Substitutions in a minibinder for a Nisaea acetyltransferase

The starting design was a 64-residue minibinder, with an opening loop and three helices, directed at a GNAT family N-acetyltransferase from Nisaea. All structures and binding outcomes here were predicted from modeled complexes, not measured.

Target: MTAESPDVFVRPVSEDDAAEIVLLLNRIIDAKTYTAMNELMSVADQRHFIRTLPERAVYLAALDGQSGKLLGVQDCLPDKENGAHCDISTFVSLDVFRKGVGSALFERMIAYTSQFGYRQIRAVIRSTNMQALAFYRAAGFRLGRPSNGKTEAVYLLTD

Starting binder: MKKPYNEFFTSSDPPYYYKSYEHLYEVVEKDPSVPQELKDSVIEKYYEFKKMYENPELWDKFVQ

Predicted structure:
Amino acid sequence: MTAESPDVFVRPVSEDDAAEIVLLLNRIIDAKTYTAMNELMSVADQRHFIRTLPERAVYLAALDGQSGKLLGVQDCLPDKENGAHCDISTFVSLDVFRKGVGSALFERMIAYTSQFGYRQIRAVIRSTNMQALAFYRAAGFRLGRPSNGKTEAVYLLTD
Amino acid sequence: MKKPYNEFFTSSDPPYYYKSYEHLYEVVEKDPSVPQELKDSVIEKYYEFKKMYENPELWDKFVQ
């Protein structure tokens, strides 16, 4: 028996999403193990970020199709030095890995970035972040050699 | 229950925060309507994330 409706719904982010996005982003310091900052990004900063997105930026939210709960976000920001390039960031809760949240986001991201005329999407990943490296590799990015603790991954958009 | 960092997938921790705050820094600097307290907070975080972007080991210590 297969589901007849999508488990994951993807849409553009709006300012009303800011608080839920902040909760997703800040969970990595949830045990008070290291608290040099009170929070990684404030709700005010996230709202301002959304409000002021550059032209040709894409910011997507993935929601649970039944509950409407935020499962992940993904953005592409134009590269300041080369307008044919953009930089991608992906945040997805591990609790929903089997729902294909990252793939759902990226499928829509490819459509938007192609429409905006980008030719390349780049990710810069901490070289120790094995889960992120695996995600981008599986999505079709070509991973470069680690340098200075970072790995670049590149996805070439086709005409 | 205390859970380790590896229960959350994040694709670009310092690069994401650095790029996000780089954008924010540029827009708040130019907008006279933004309260000074918000500008100061954004500027502080921009330089902190820039440092972690340039020195990823600092990020590792931060999230440990």

The binder's loop ran alongside the target strand carrying Thr90 and Val92, joined to it by backbone hydrogen bonds. Its first helix lay against target Leu25, Met41 and Phe49, while the other two reached target Leu40, Arg126 and Lys150. Each variant was built on the best design so far, the current lead, and compared with it.

For p.Phe9Met + p.Tyr21Asn, the model expected binding to fall sharply. Binder Phe9 had nestled among target Val92, Leu94 and Phe135, while Tyr21 in the first helix had rested against target Met41 and hydrogen-bonded to Asp45. The variant could not be placed reliably. Losing either aromatic ring might have been responsible.

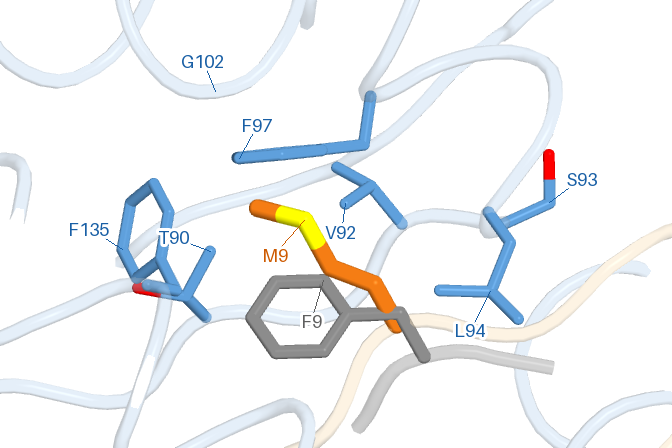
The p.Phe9Met site near target Val92, Leu94 and Phe135, with the old side chain gray, the new one orange and target residues blue. Throughout, dashed lines are the polar contacts of just the one model drawn; some don't hold up in repeat predictions, and the text doesn't count them.

Against the target, the p.Pro15Tyr + p.Leu38Glu variant was predicted to perform better than the current lead. In the binder's first helix, Pro15 had touched target Val124; tyrosine kept that contact and extended a hydrogen bond to target Asp87. Position 38, in the second helix, only grazed the target before and after. Tyrosine's reach seemed the likelier explanation, though it was not isolated. Both substitutions were carried forward.

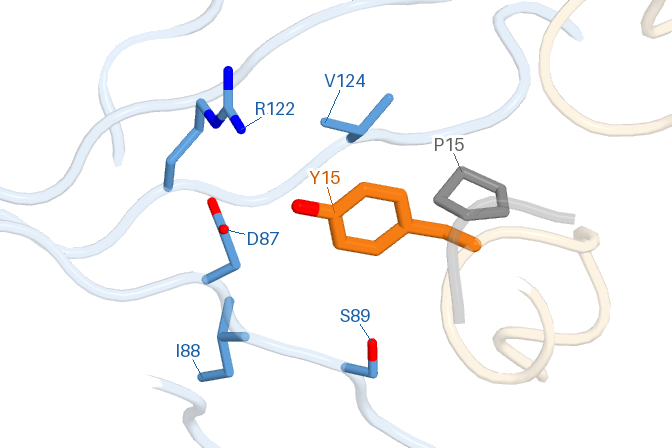
The p.Pro15Tyr site with target Asp87, Arg122 and Val124.

When p.Asp13Asn was applied, predicted binding went down steeply. Binder Asp13, early in the first helix, had lain against target Arg126, and with asparagine no dependable arrangement emerged. The substitution removed a negative charge near an arginine, but that contact alone did not explain so large an effect.

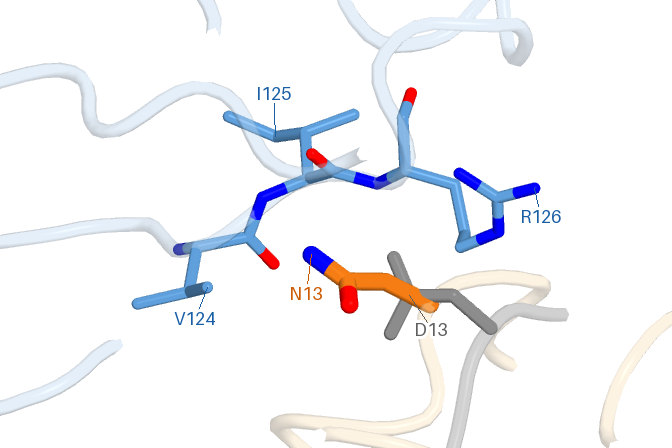
The p.Asp13Asn variant laid onto the earlier pose, near target Val124, Ile125 and Arg126.

For p.Glu7Ser, the model expected binding to hold. In the binder's loop, glutamate had only brushed target Arg98 and Gln131, and serine brushed Val92 and Gln131. This peripheral side chain apparently contributed little, and the lead kept Glu7.

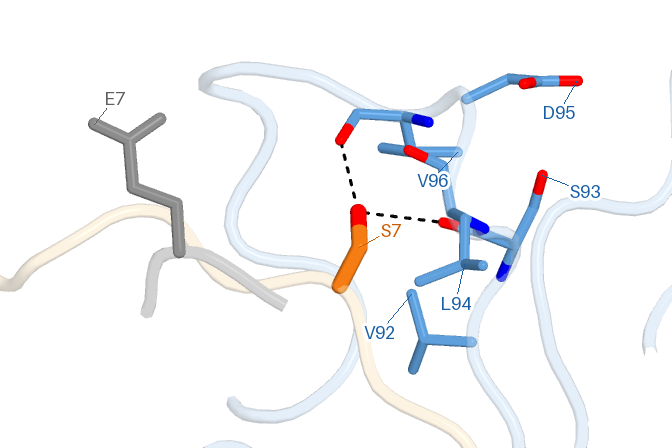
The p.Glu7Ser site near target Val92 and Leu94, with the old binder laid onto the new pose.

The p.Tyr53Gln + p.Asp60Glu variant was predicted to perform worse than the current lead. At binder position 53, in the second helix, glutamine kept the backbone hydrogen bond to target Lys150 but lost the ring's contact with it. Glu60 in the third helix preserved the salt bridge to target Arg126. The missing ring may have mattered, although binder Phe9 also slipped off target Thr90 and Val92.

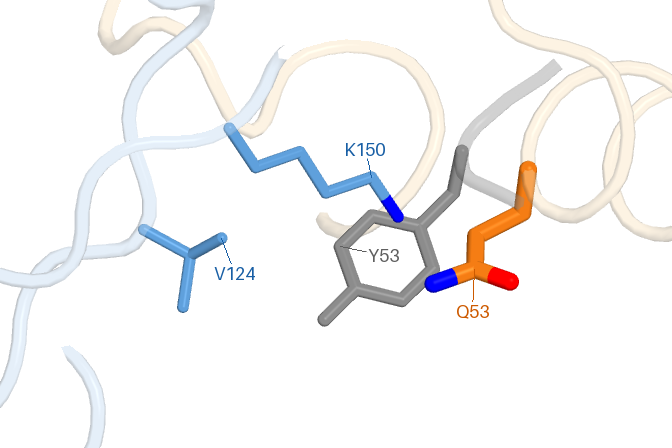
The p.Tyr53Gln site with target Val124 and Lys150.

With p.Phe9Tyr + p.Lys45Tyr applied, computed binding dropped sharply. Binder Phe9 had occupied a largely nonpolar patch including target Val92, Ala132 and Phe135, whereas Lys45 in the second helix had skimmed the target around Leu40. No convincing complex was found. An added hydroxyl might fit that patch poorly, but the bulky ring at position 45 could also have interfered.

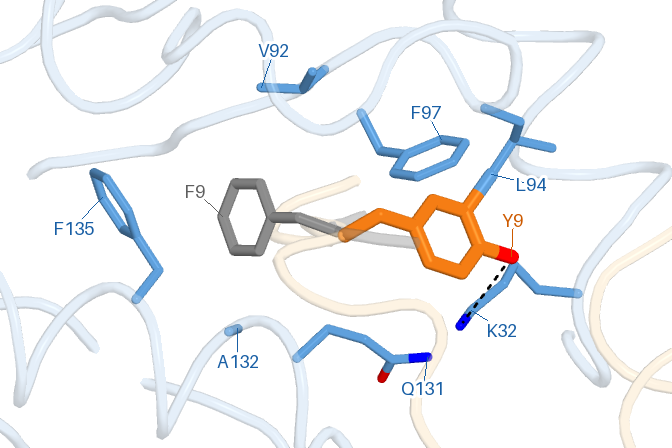
The p.Phe9Tyr site with target Val92, Leu94, Ala132 and Phe135.

For p.Tyr21Asp + p.His23Val, the model expected a large fall in binding. Binder Tyr21 had hydrogen-bonded to target Asp45, and His23, in the same helix, to target Thr52. The variant's placement was uncertain. Aspartate would bring a negative charge toward target Asp45, and valine's side chain cannot hydrogen-bond, so either substitution was a plausible cause.

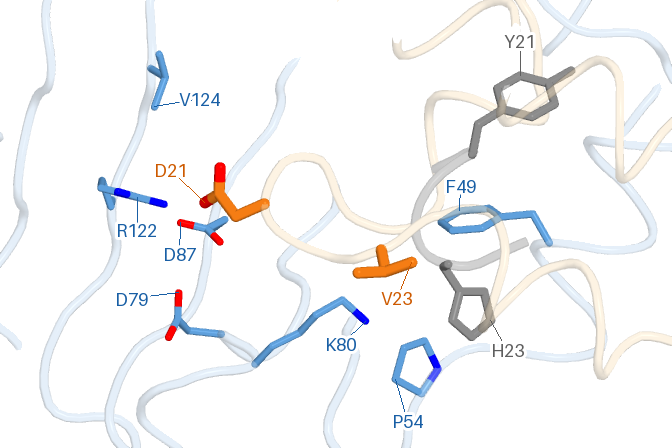
The p.Tyr21Asp + p.His23Val variant laid onto the earlier pose, with target Phe49, Pro54 and Lys80.

The p.His23Tyr + p.Tyr53Leu variant performed far worse than the current lead in the prediction. Binder Tyr23 still met target Phe49 and Pro54 and bonded to the backbone of Thr52, but lost histidine's bond to that threonine's side chain. Binder Leu53 let go of target Lys150, and Tyr15 lost target Asp87. The cost may have been spread across these sites.

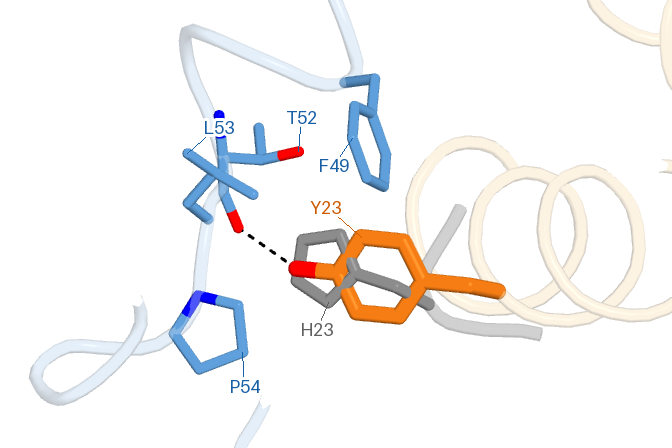
The p.His23Tyr site with target Phe49, Thr52, Leu53 and Pro54.

When p.Phe9Gln + p.Tyr16Leu was applied, predicted binding went down heavily. Glutamine put a polar group at the binder's nonpolar Phe9 site. Binder Tyr16, in the first helix, had sat against target Leu25 and Phe91 while hydrogen-bonding to Gln46 and Tyr59, bonds leucine cannot supply. The model found no trustworthy fit, and the two effects could not be separated.

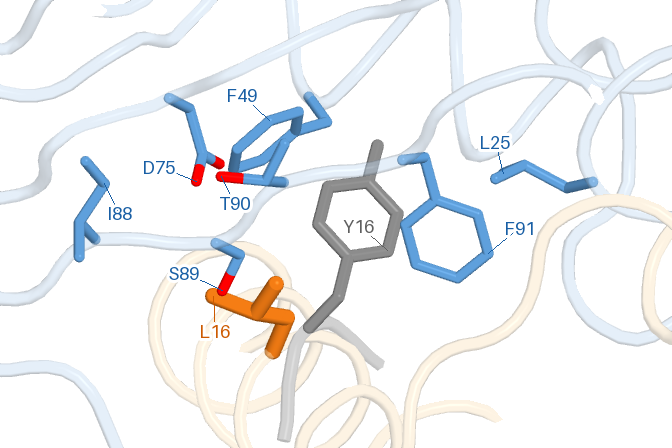
The p.Tyr16Leu variant laid onto the earlier pose, with target Leu25, Asp75, Ser89 and Phe91.

For p.Tyr15Asp + p.Val63Leu, the model expected binding to fall. Binder Asp15 formed a salt bridge with target Lys150 but gave up tyrosine's contacts with target Asp87 and Val124. In the third helix, Leu63 only grazed target Ile28, which valine had pressed against. The new charge pair apparently did not make up for the lost contacts.

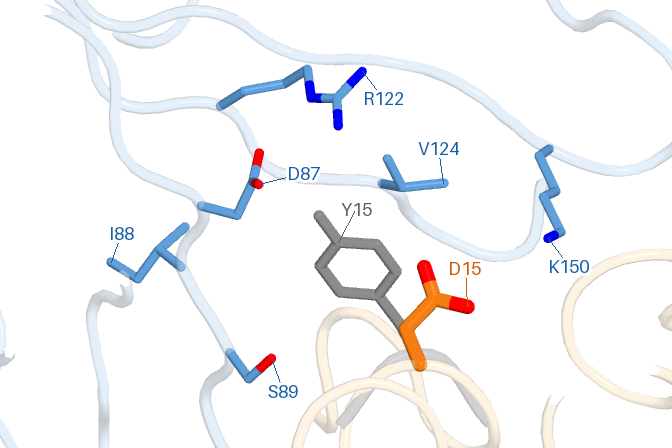
The p.Tyr15Asp site with target Asp87, Val124 and Lys150.

The p.Asp13Met + p.Gln64Arg variant was predicted to outperform the current lead. Binder position 13 traded target Arg126 for the hydrophobic Ile28 and Phe91, suitable partners for methionine's flexible, nonpolar chain. At the binder's tail, Arg64 made a backbone hydrogen bond to target Ile28, where glutamine had no lasting contact. Negative charge at position 13 was evidently dispensable here, so asparagine may have fared badly by offering no nonpolar contact in exchange. Neither substitution was isolated, and both were carried forward.

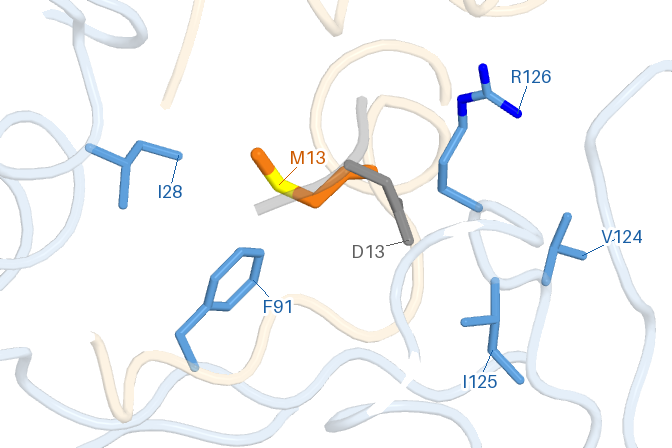
The p.Asp13Met site with target Ile28, Phe91 and Arg126.

With p.Lys45Ile + p.Phe62Ala applied, predicted binding went down. Binder Ile45 stayed against target Met37 but lost lysine's hydrogen bonds to the backbone of target Glu39 and Leu40. In the third helix, Phe62 had spanned target Ile29, Thr35, Met37 and Leu40, whereas little alanine met only Tyr34. Either loss could have loosened this flank.

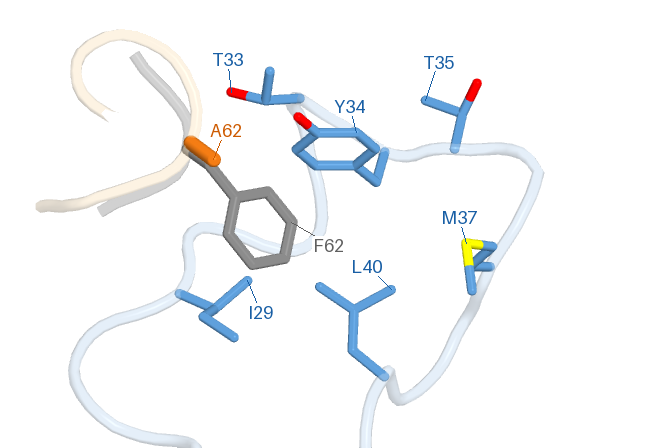
The p.Phe62Ala site with target Ile29, Tyr34, Met37 and Leu40.

For p.Ser12Asp, the model expected binding to fall sharply. Binder Ser12, at the end of the loop, had hydrogen-bonded to the backbone of target Ile88 and Val124. Aspartate made no persistent contact, and the binder adopted a different pose. A larger, charged group that cannot donate serine's hydrogen bond probably did not fit between these target strands.

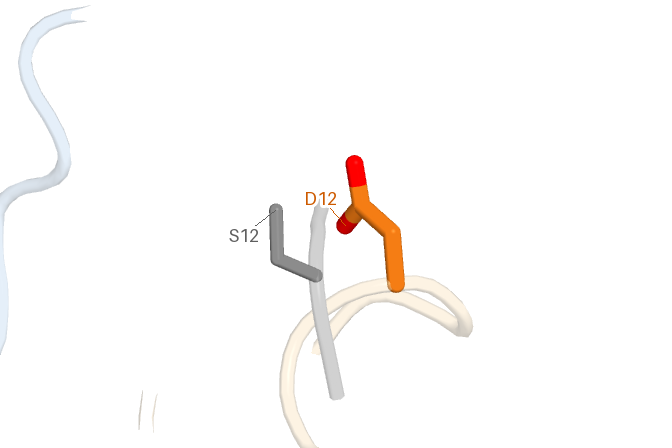
The p.Ser12Asp site, with the old binder laid onto the new pose and no target residue near enough to draw.

The p.Pro4His + p.Arg64Phe variant was predicted to perform on par with the current lead. Binder His4 reached target Arg98, where proline had no regular partner. Binder Phe64 lost the backbone bond to target Ile28 and merely brushed Asp30 and Thr33. The changes may have offset each other, or the chain ends mattered little. Neither was kept.

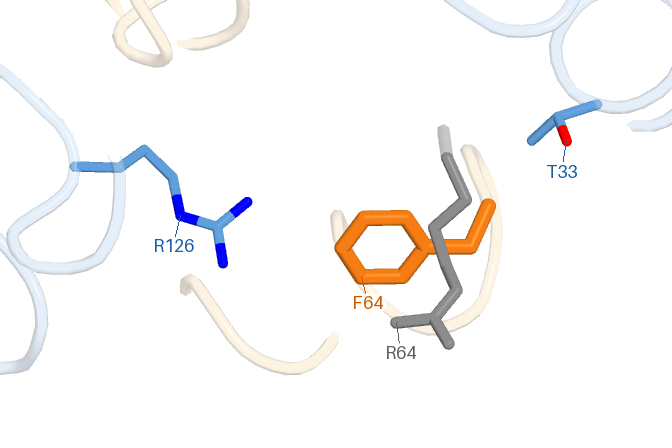
The p.Arg64Phe site near target Thr33 and Arg126, with the old binder laid onto the new pose.

When p.Ser20Val was applied, predicted binding went up. In the binder's first helix, serine had touched target Phe49, and valine reached both Phe49 and Met41. Replacing a hydroxyl with a small hydrocarbon branch probably suited these greasy neighbors. Binder Ser12 also settled against target Val124 through Arg126, while Phe8 drew away from target Val92 through Leu94. The variant became the current lead.

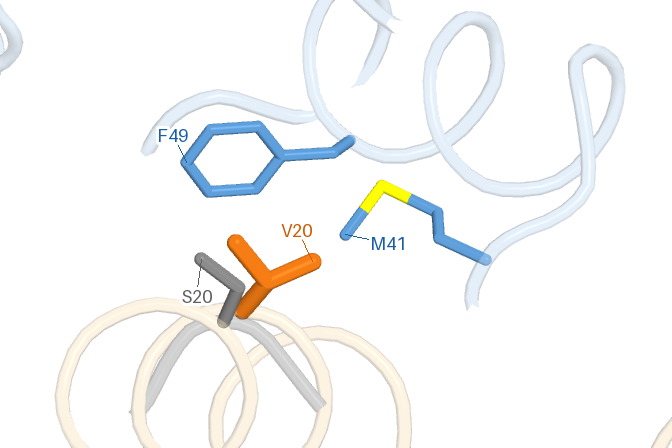
The p.Ser20Val site with target Met41 and Phe49.

For p.Phe8Leu + p.Tyr53Trp, the model expected binding to fall. In the binder's loop, Leu8 engaged target Gln131 and Ala132, which phenylalanine had only skimmed. Binder Trp53 kept target Lys150 and added Val124. However, binder Ser11 lost its hydrogen bonds to target Thr90, suggesting that local gains came at the expense of the loop's pairing with that strand.

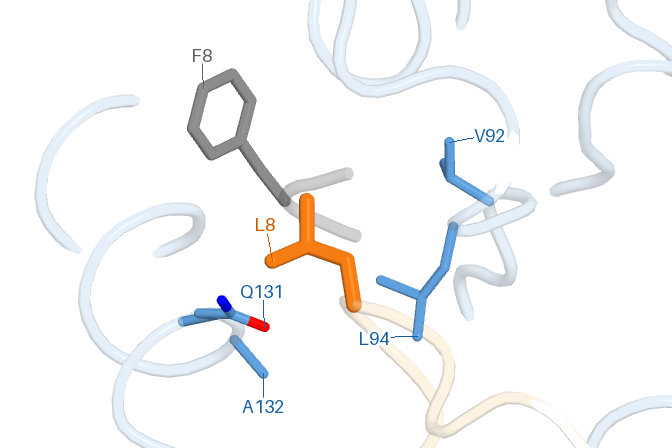
The p.Phe8Leu site near target Gln131 and Ala132, with the old binder laid onto the new pose.

The p.Phe8Leu + p.Thr10Tyr variant was predicted to match the current lead. This time binder Leu8 rested against target Leu94, and Tyr10 added target Ile28 to threonine's contact with Phe91. The extra contacts brought no clear benefit, and the lead stood. Leucine's tolerance here cast suspicion on Trp53 in the preceding variant, although Tyr10 might have masked a cost.

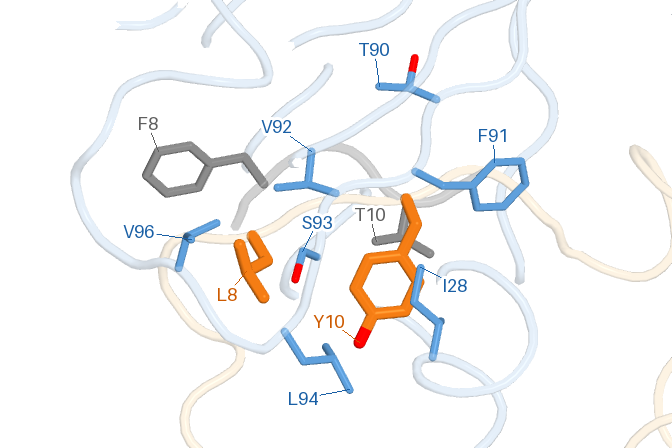
The p.Phe8Leu + p.Thr10Tyr sites with target Ile28, Phe91 and Leu94.

The best design overall carried p.Asp13Met + p.Pro15Tyr + p.Ser20Val + p.Leu38Glu + p.Gln64Arg. It was predicted to bind far better than the start, with a confidently modeled interface.

Final binder: MKKPYNEFFTSSMPYYYYKVYEHLYEVVEKDPSVPQEEKDSVIEKYYEFKKMYENPELWDKFVR

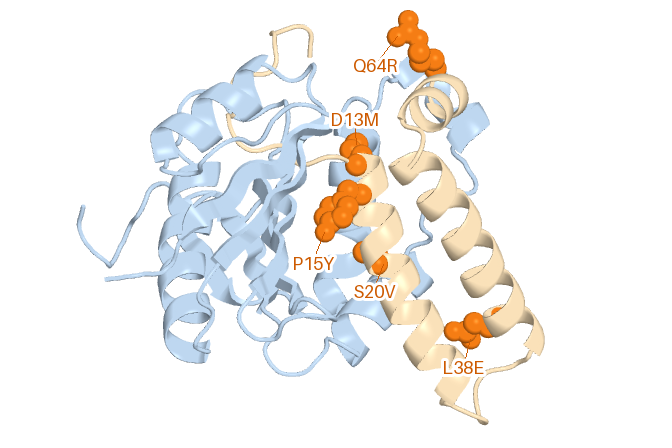
The final complex, with the target pale blue, the binder pale orange and side chains that differ from the start as orange spheres.

The predictions favored a binder anchored by its loop and first helix. In the loop, that meant Phe9 against target Val92, Ser11 paired with target Thr90, and a small, uncharged Ser12 beside target Val124. The helix did best with nonpolar Met13 against target Ile28 and Phe91, and Val20 against target Met41 and Phe49. Its rings combined close contact with hydrogen bonding: Tyr15 to target Asp87, Tyr16 to target Gln46 and Tyr59, Tyr21 to target Asp45, and His23 to target Thr52. Farther along, the favored design kept Tyr53 against target Lys150, an acid at 60 for target Arg126, and bulky Phe62 against target Leu40.

The predictions argued against aspartate at binder position 12 and asparagine at 13. Less directly, because the substitutions came in pairs, they discouraged replacing the rings at 9, 15, 16, 21, 23, 53 and 62. Binder positions 4, 7, 8, 10 and 64 appeared more forgiving, but added contacts were a poor trade when the loop's hydrogen bonds to the target strands were lost.